A lone tryptophan marks one end of the site on this target, a bacterial MecI-family transcriptional regulator. From there, a largely helical, hydrophobic surface runs between charged side chains.

Target sequence: MSTPNLPGGDLELAALGALWELGPASAREVHQRIGDPRGLVYTTTAKVLDRLHEKGLVSRRREGKAFVYRAAASREAIGKERARDVVRRLLGDEPRPAMAALIDAVETVDATLLDELGRLVAQKRERKENP

Starting minibinder, 81 residues: SDEEIRVAIRLLKAILPSQLKAIREKKAAGASKKELKKMLSLAKDMLQNIKIYRMQLNIPKDEREASLAKTLKEVEAEVNN

Here is the predicted structure of the unmutated complex.
């Protein structure tokens, strides 16, 4: 099963986010949304879009003398892949002690979250037993 | 589901401050810049996941997310000094 590449940093994610919001858009339109507020030059935004295209995260079509870009990867796909990566790195080589530490941190900061996590775990186990 | 995404956002917001605090504590204890940057990379990815999930639910950035982003930038500057 093939997994989409991940955006490499904040600017790539911002450009992809702009395309999720705008739909098909030129590099100029994306630049107006993410580049101008950051004080970046247009060519920086254009390079970011080209990197996303090389990764298969956006598609583009030539319309006249300019490209129109479109997100090829969904928010859900990117979010799922990044979440999986974060979990893997948090758990590391010793997942049980790492999980215990995470649970302790959650309890300290947001006590009701622990109850909700327990309910979600129960739901997933019930689904598995009663498909 | 939307509920699972909302729980994921709350989870990330709960653990990101602990990750940032851990970076500061490790720096004070003399941890290498390589180790600190590795921990910082994870913190950055946690914040990016908050943003992605929030966007998936069509909800705007809140004050907690803005505060975490500000703290993350401060910690990054401390690591890179």
């Amino acid at each position: 099963m093939s997994t989409p590449n991940l955006p490499g940093g904040d600017l790539e994610l911002a450009a992809l986010g702009a395309l999720w919001e705008l739909g098909p858009a030129s590099a100029r339109e994306v630049h107006q949304r993410i580049g101008d507020p950051r004080g970046l030059v247009y060519t920086t935004t254009a390079k970011v879009l080209d990197r996303l295209h090389e990764k298969g995260l956006v598609s583009r079509r030539r319309e006249g003398k300019a490209f129109v870009y479109r997100a090829a990867a969904s928010r859900e796909a990117i979010g799922k892949e990044r979440a999986r990566d974060v979990v893997r790195r948090l758990l590391g080589d010793e997942p049980r002690p790492a999980m215990a530490a995470l649970i302790d941190a959650v309890e300290t900061v947001d006590a009701t979250l622990l109850d909700e996590l327990g309910r979600l775990v129960a739901q997933k186990r019930e689904r598995k037993e009663n498909p | 589901s939307d509920e699972e995404i909302r729980v994921a956002i709350r989870l990330l917001k709960a653990i990101l401050p602990s990750q940032l605090k851990a970076i500061r504590e490790k720096k004070a204890a003399g941890a290498s810049k390589k180790e600190l940057k590795k921990m910082l990379s994870l913190a950055k990815d946690m914040l990016q996941n908050i943003k992605i999930y929030r966007m998936q639910l069509n909800i705007p950035k809140d004050e907690r997310e803005a505060s975490l982003a500000k703290t993350l930038k401060e910690v990054e500057a401390e690591v890179n000094n």

All structures and substitution effects below came from computational prediction, and none was measured.

## Round 1: I52Y

Predicted affinity after I52Y stood far above that of the starting design. On the binder's second helix, isoleucine had touched only target L13. Tyrosine also reached target W20, I78 and R82 and hydrogen-bonded to the R75 backbone, probably filling this patch better. The variant became the parent.

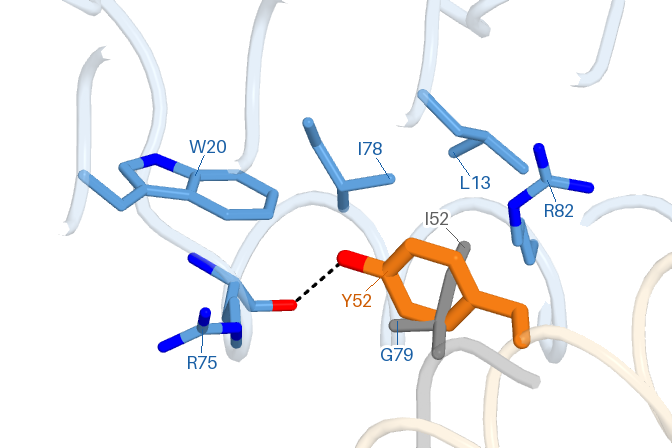
I52Y near target L13, W20 and I78, with the old side chain gray, the new one orange and target residues blue. Throughout, dashed lines are the polar contacts of just the one model drawn; only those that persist from model to model count as bonds in the text.

## Round 2: N49L/I59V

N49L/I59V raised predicted affinity and was carried forward. Leucine traded asparagine's hydrogen bonds to target R82 for packing against R82 and A83, plausibly suiting their nonpolar parts. Binder loop position 59 made no lasting contact either way, but neither substitution was tested alone.

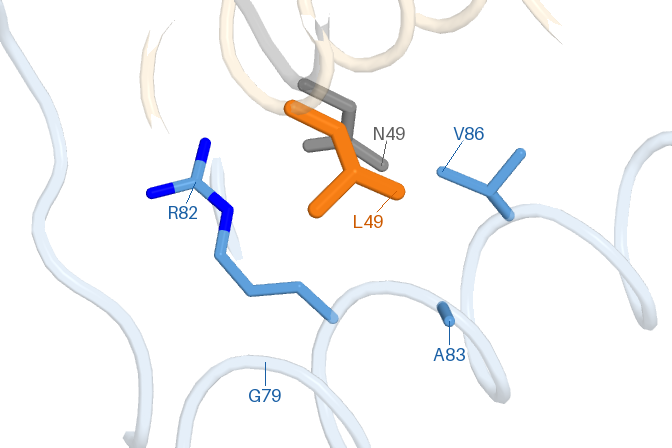
N49L beside target G79, R82, A83 and V86.

## Round 3: E4P/D45E

E4P/D45E was predicted to leave binding about unchanged, so the parent stayed. Proline removed the first helix's salt bridges to target K124 and R127, while position 45 switched its bridge from target R89 to R82. These charge pairs may have been dispensable, or the effects may have cancelled.

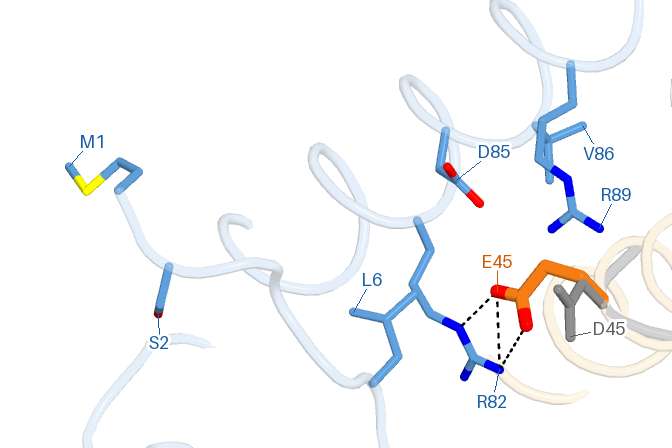
D45E among target R82, D85, V86 and R89.

## Round 4: L49H

For L49H, the prediction was sharply reduced binding. Leucine had rested against target R82 and A83, whereas the variant could not be placed reliably. A polar ring may fit poorly so close to that helix.

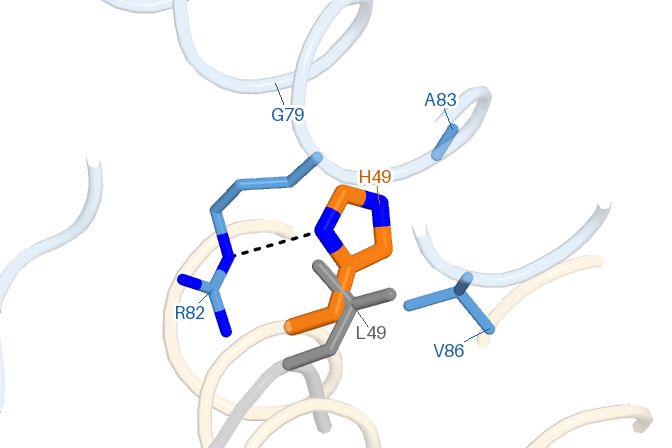
L49H near target G79, R82, A83 and V86.

## Round 5: L42Y

With L42Y, the binder's modelled hold became much looser. This second-helix leucine had nestled among target V86, R89 and L90. No dependable arrangement emerged for the variant, so crowding by the larger tyrosine is only an inference.

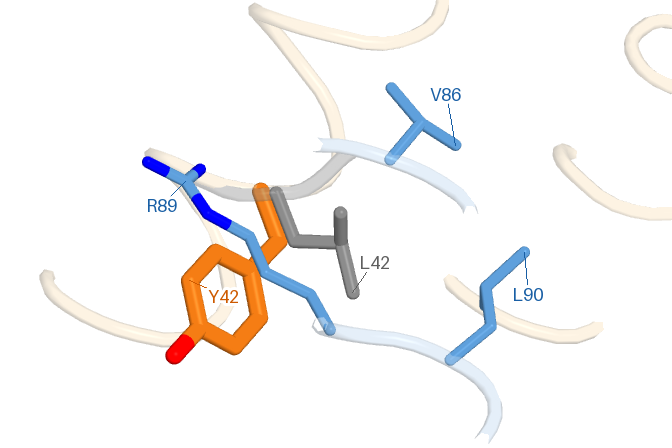
L42Y beside target V86, R89 and L90.

## Round 6: L49I/Y52R

L49I/Y52R was expected to leave the binder far less able to bind. Isoleucine still packed against target R82, but arginine lost tyrosine's contacts with target L13, W20 and I78. A positive charge probably suited this hydrophobic, arginine-flanked patch badly, though isoleucine may have contributed.

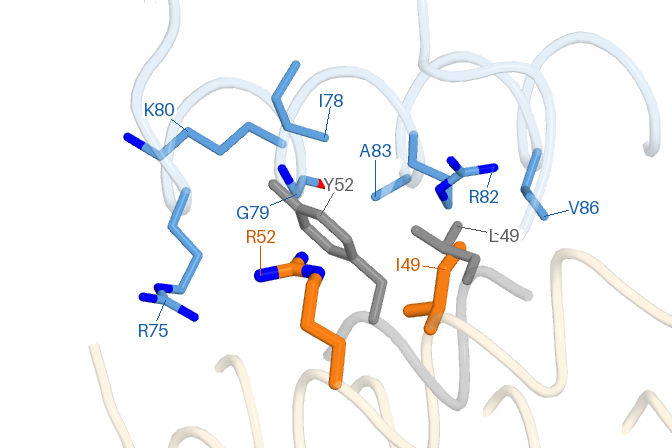
Y52R and L49I near target R75, I78, R82 and V86.

## Round 7: V7A/I15L

Computed affinity after V7A/I15L stood roughly level with the parent's, and the pair was not kept. On the first helix, alanine only grazed target L120, where valine had packed. Leucine preserved isoleucine's contacts with target L102 and V106, as a conservative exchange often does.

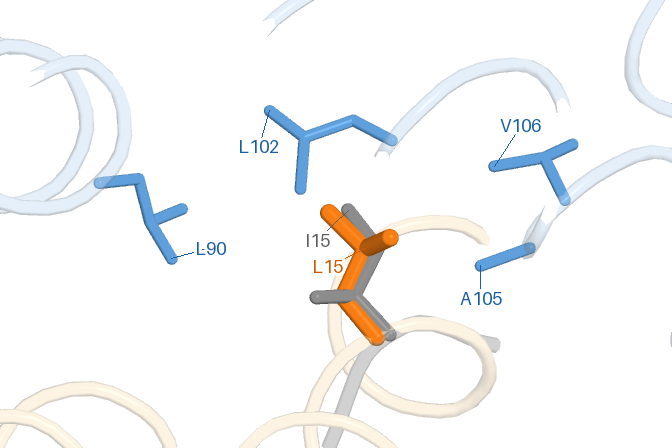
I15L beside target L102 and V106.

## Round 8: L11E/K51V

L11E/K51V lowered predicted affinity greatly, leaving no trustworthy pose. Binder L11 had lain lightly against target V106 and L113, and binder K51 had paired with target D10. Putting a charge in greasy surroundings or losing that salt bridge could each have hurt.

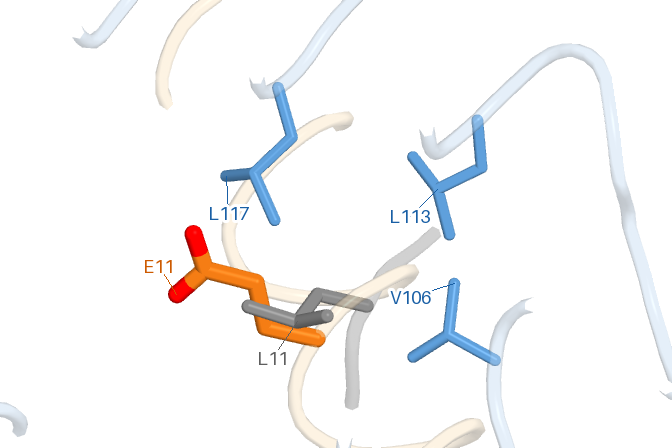
L11E, overlaid on the parent's pose, near target V106, L113 and L117.

## Round 9: Q48D

Q48D was predicted to leave binding much the same and was not adopted. Glutamine had skimmed target G9, D10, L13 and R82, while aspartate merely brushed target L6. Neither seemed to contribute much.

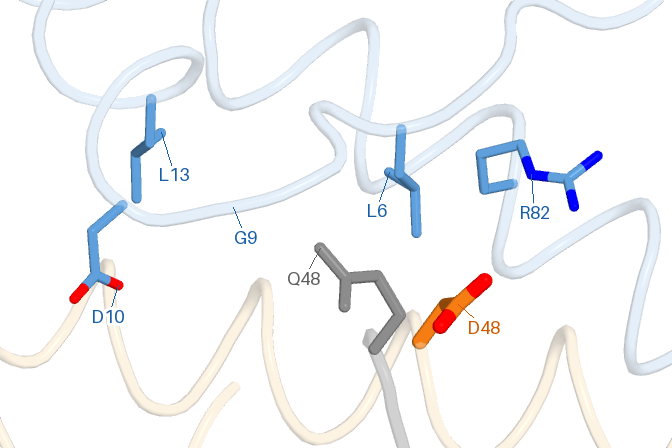
Q48D near target L6, D10 and R82.

## Round 10: S41R/Y53N

The computed call on S41R/Y53N was reduced binding. Serine's hydrogen bond to target R89 disappeared, as did tyrosine's to the target G79 backbone. Repulsion between arginines and loss of the ring are both plausible causes.

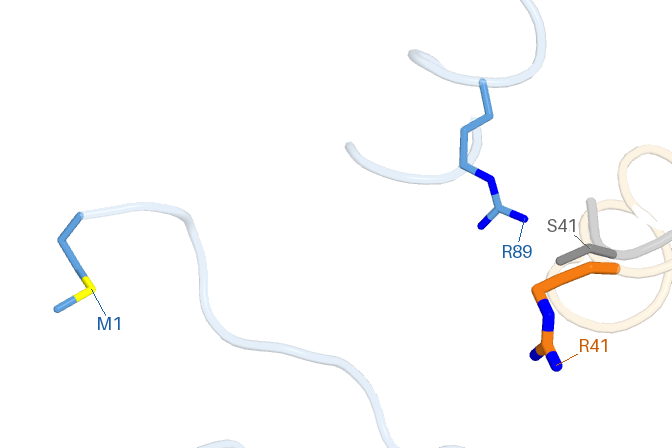
S41R with target M1 and R89.

## Round 11: D45M/K51M

D45M/K51M made the predicted hold much looser. Binder M45 packed along target D85, V86 and R89, but the salt bridges to target R89 and D10 were gone. Nonpolar contact apparently could not replace them.

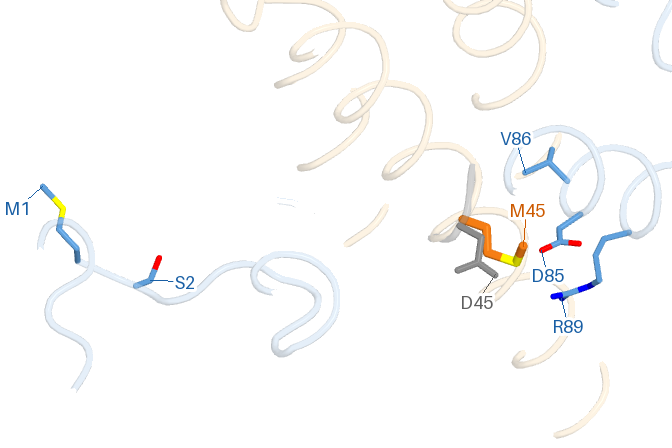
D45M beside target D85, V86 and R89.

## Round 12: A14F

The A14F variant was modelled as less able to bind. On the first helix, phenylalanine kept alanine's contacts with target V106 and V109 and added L102, A105 and L113. However, binder K51 lost target D10, among other shifts, suggesting that the bulk disturbed the binder's seating.

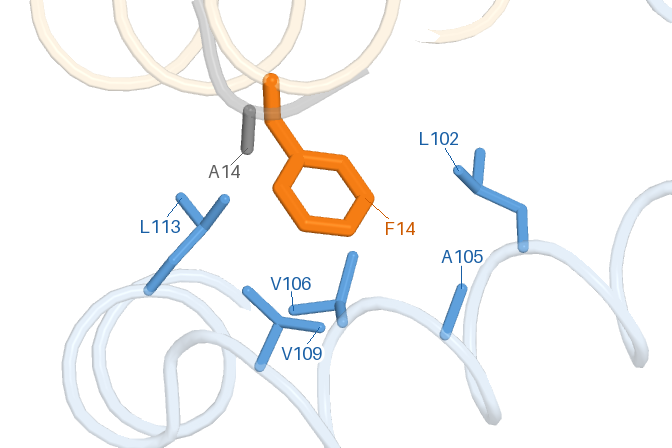
A14F among target L102, A105, V106, V109 and L113.

## Round 13: Q48E/S67E

Predicted affinity after Q48E/S67E stood about level, so the parent remained. Position 48 stayed peripheral, now brushing target L6 and P7, and position 67 on the third helix stayed off the interface. Binder K51 lost its bridge to target D10 while binder D45 gained one to target R82, perhaps in compensation.

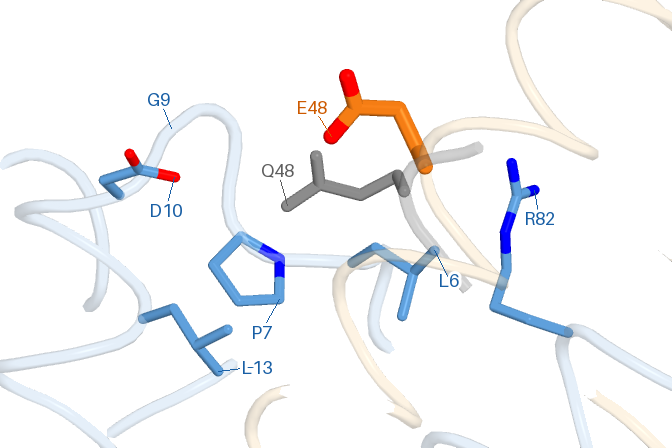
Q48E near target L6, P7 and D10.

## Round 14: Q48F/M55K

Q48F/M55K lowered computed affinity. Phenylalanine packed against target P7, L13 and R82, where glutamine had made little contact, but lysine gave up methionine's contact with target L13. Either the ring's bulk or the new charge could have been responsible.

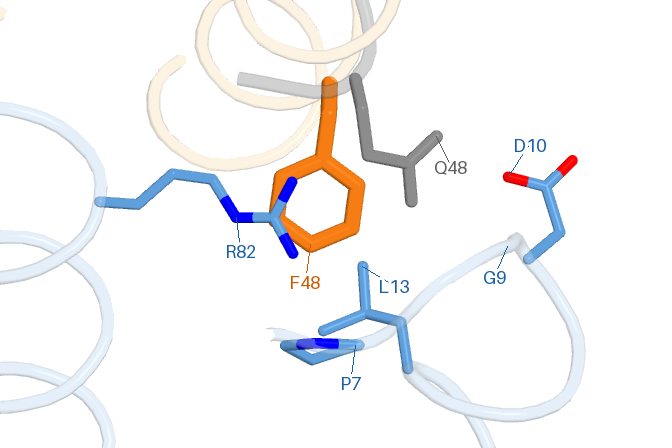
Q48F beside target P7, L13 and R82.

## Round 15: Y52I/Y53F

Y52I/Y53F was predicted to strengthen binding and became the parent. The restored isoleucine kept only target L13 and I78 from tyrosine's broad footprint. Phenylalanine packed against target G79 in place of a hydrogen bond. Elsewhere, binder D45 gained a bridge to target R82, and binder Q48 bonded to the target P7 backbone.

The contacts do not fully explain a gain that came with undoing round 1. With L49 and F53 present, the binder helix may have settled differently.

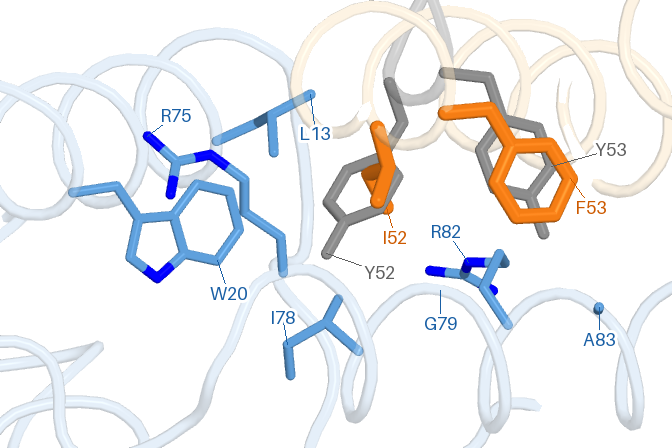
Y52I and Y53F near target L13, W20, I78 and G79.

## Round 16: I15T/L49G

The prediction for I15T/L49G was reduced binding. Threonine kept isoleucine's contact with target L102, but glycine surrendered leucine's packing across target G79, R82, A83 and V86. Glycine also destabilizes helices, making it the likelier, though unproven, cause.

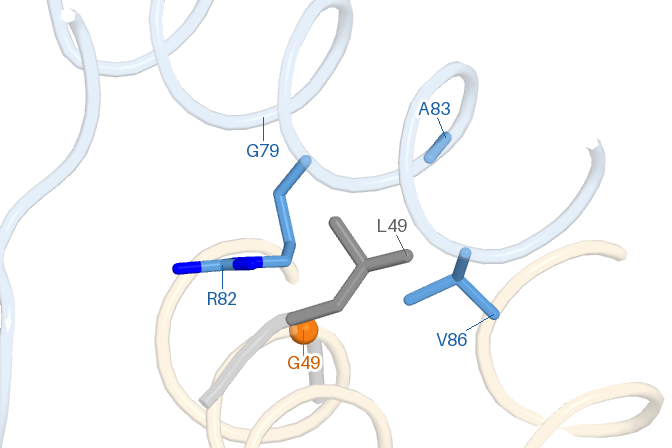
L49G opposite target G79, R82, A83 and V86.

## Round 17: S41E/F53S

Under S41E/F53S, the modelled hold was looser. Glutamate lost serine's hydrogen bond to target R89 and formed no salt bridge despite its complementary charge. Position 53 also lost touch with target G79, so either loss might have mattered.

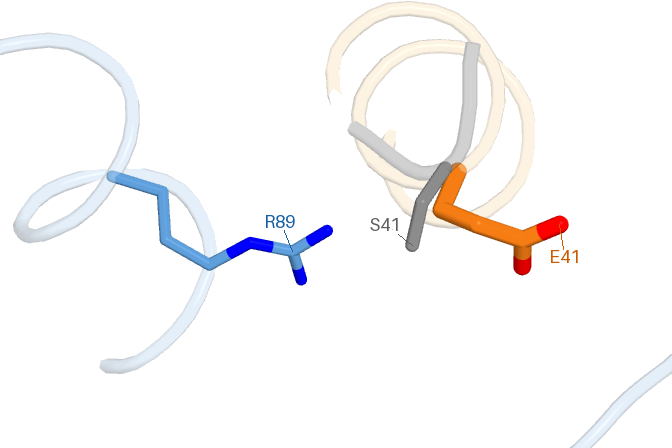
S41E beside target R89.

## Round 18: S41Q/Q48F

S41Q/Q48F was expected to leave the binder far less able to bind. Position 41 again lost its bond to target R89. Phenylalanine exchanged glutamine's hydrogen bonds with target P7 and R82 for packing against target L13, L16 and L57. Together these looked like a poor trade.

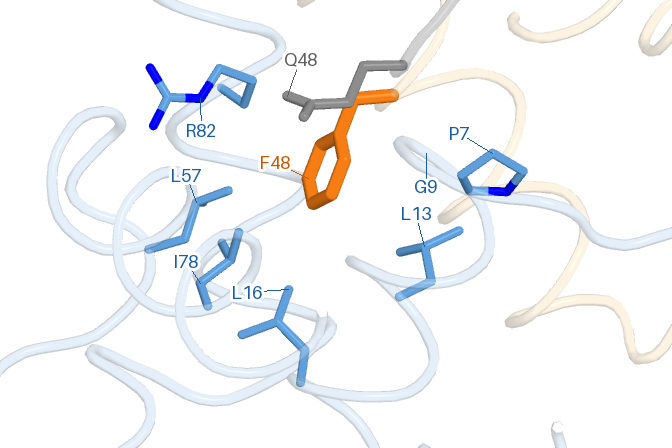
Q48F among target P7, L13, L16, L57 and R82.

## Round 19: E3F/R10M

Predicted affinity after E3F/R10M stood far below the parent's. Methionine retained contact with target L113 but lost arginine's salt bridges to target D110 and E116 and its hydrogen bond to T112. That network probably mattered, although position 3 also lost its packing against target L120.

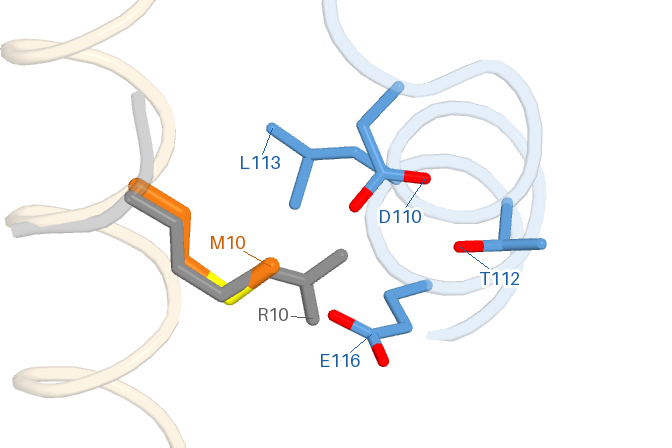
R10M near target D110, T112, L113 and E116.

## The best design

The best design came from round 15. It carried N49L/Y53F/I59V and was predicted to bind far better than the start.

Final sequence: SDEEIRVAIRLLKAILPSQLKAIREKKAAGASKKELKKMLSLAKDMLQLIKIFRMQLNVPKDEREASLAKTLKEVEAEVNN

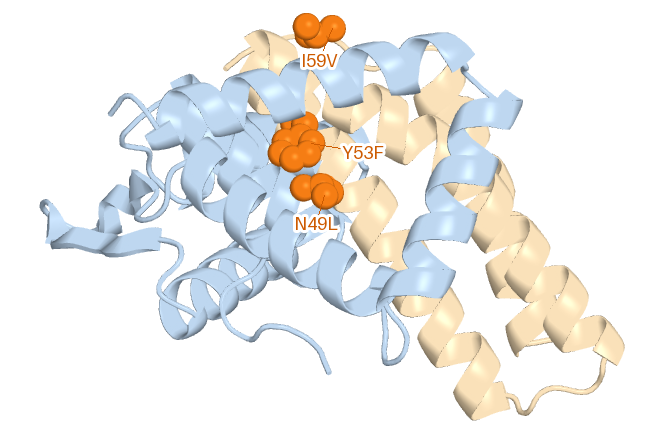
The final complex, with the target pale blue, the binder pale orange and side chains that differ from the start as orange spheres.

The predictions favored a hydrophobic face on the binder's second helix: leucine at 42 against target V86 and L90, leucine at 49 against target R82 and A83, and an aromatic ring at 53 over target G79. Position 52 suited tyrosine or isoleucine near target L13, apparently depending on its neighbors.

Around that face, they favored keeping polar partners, though mostly on evidence from paired substitutions: binder R10 for target D110 and E116, binder S41 and D45 for target R89, and binder K51 for target D10. They argued against aromatic bulk at binder positions 14 and 42, histidine at 49 and, less certainly, phenylalanine at 48, glycine at 49 or charge at 11 and 52.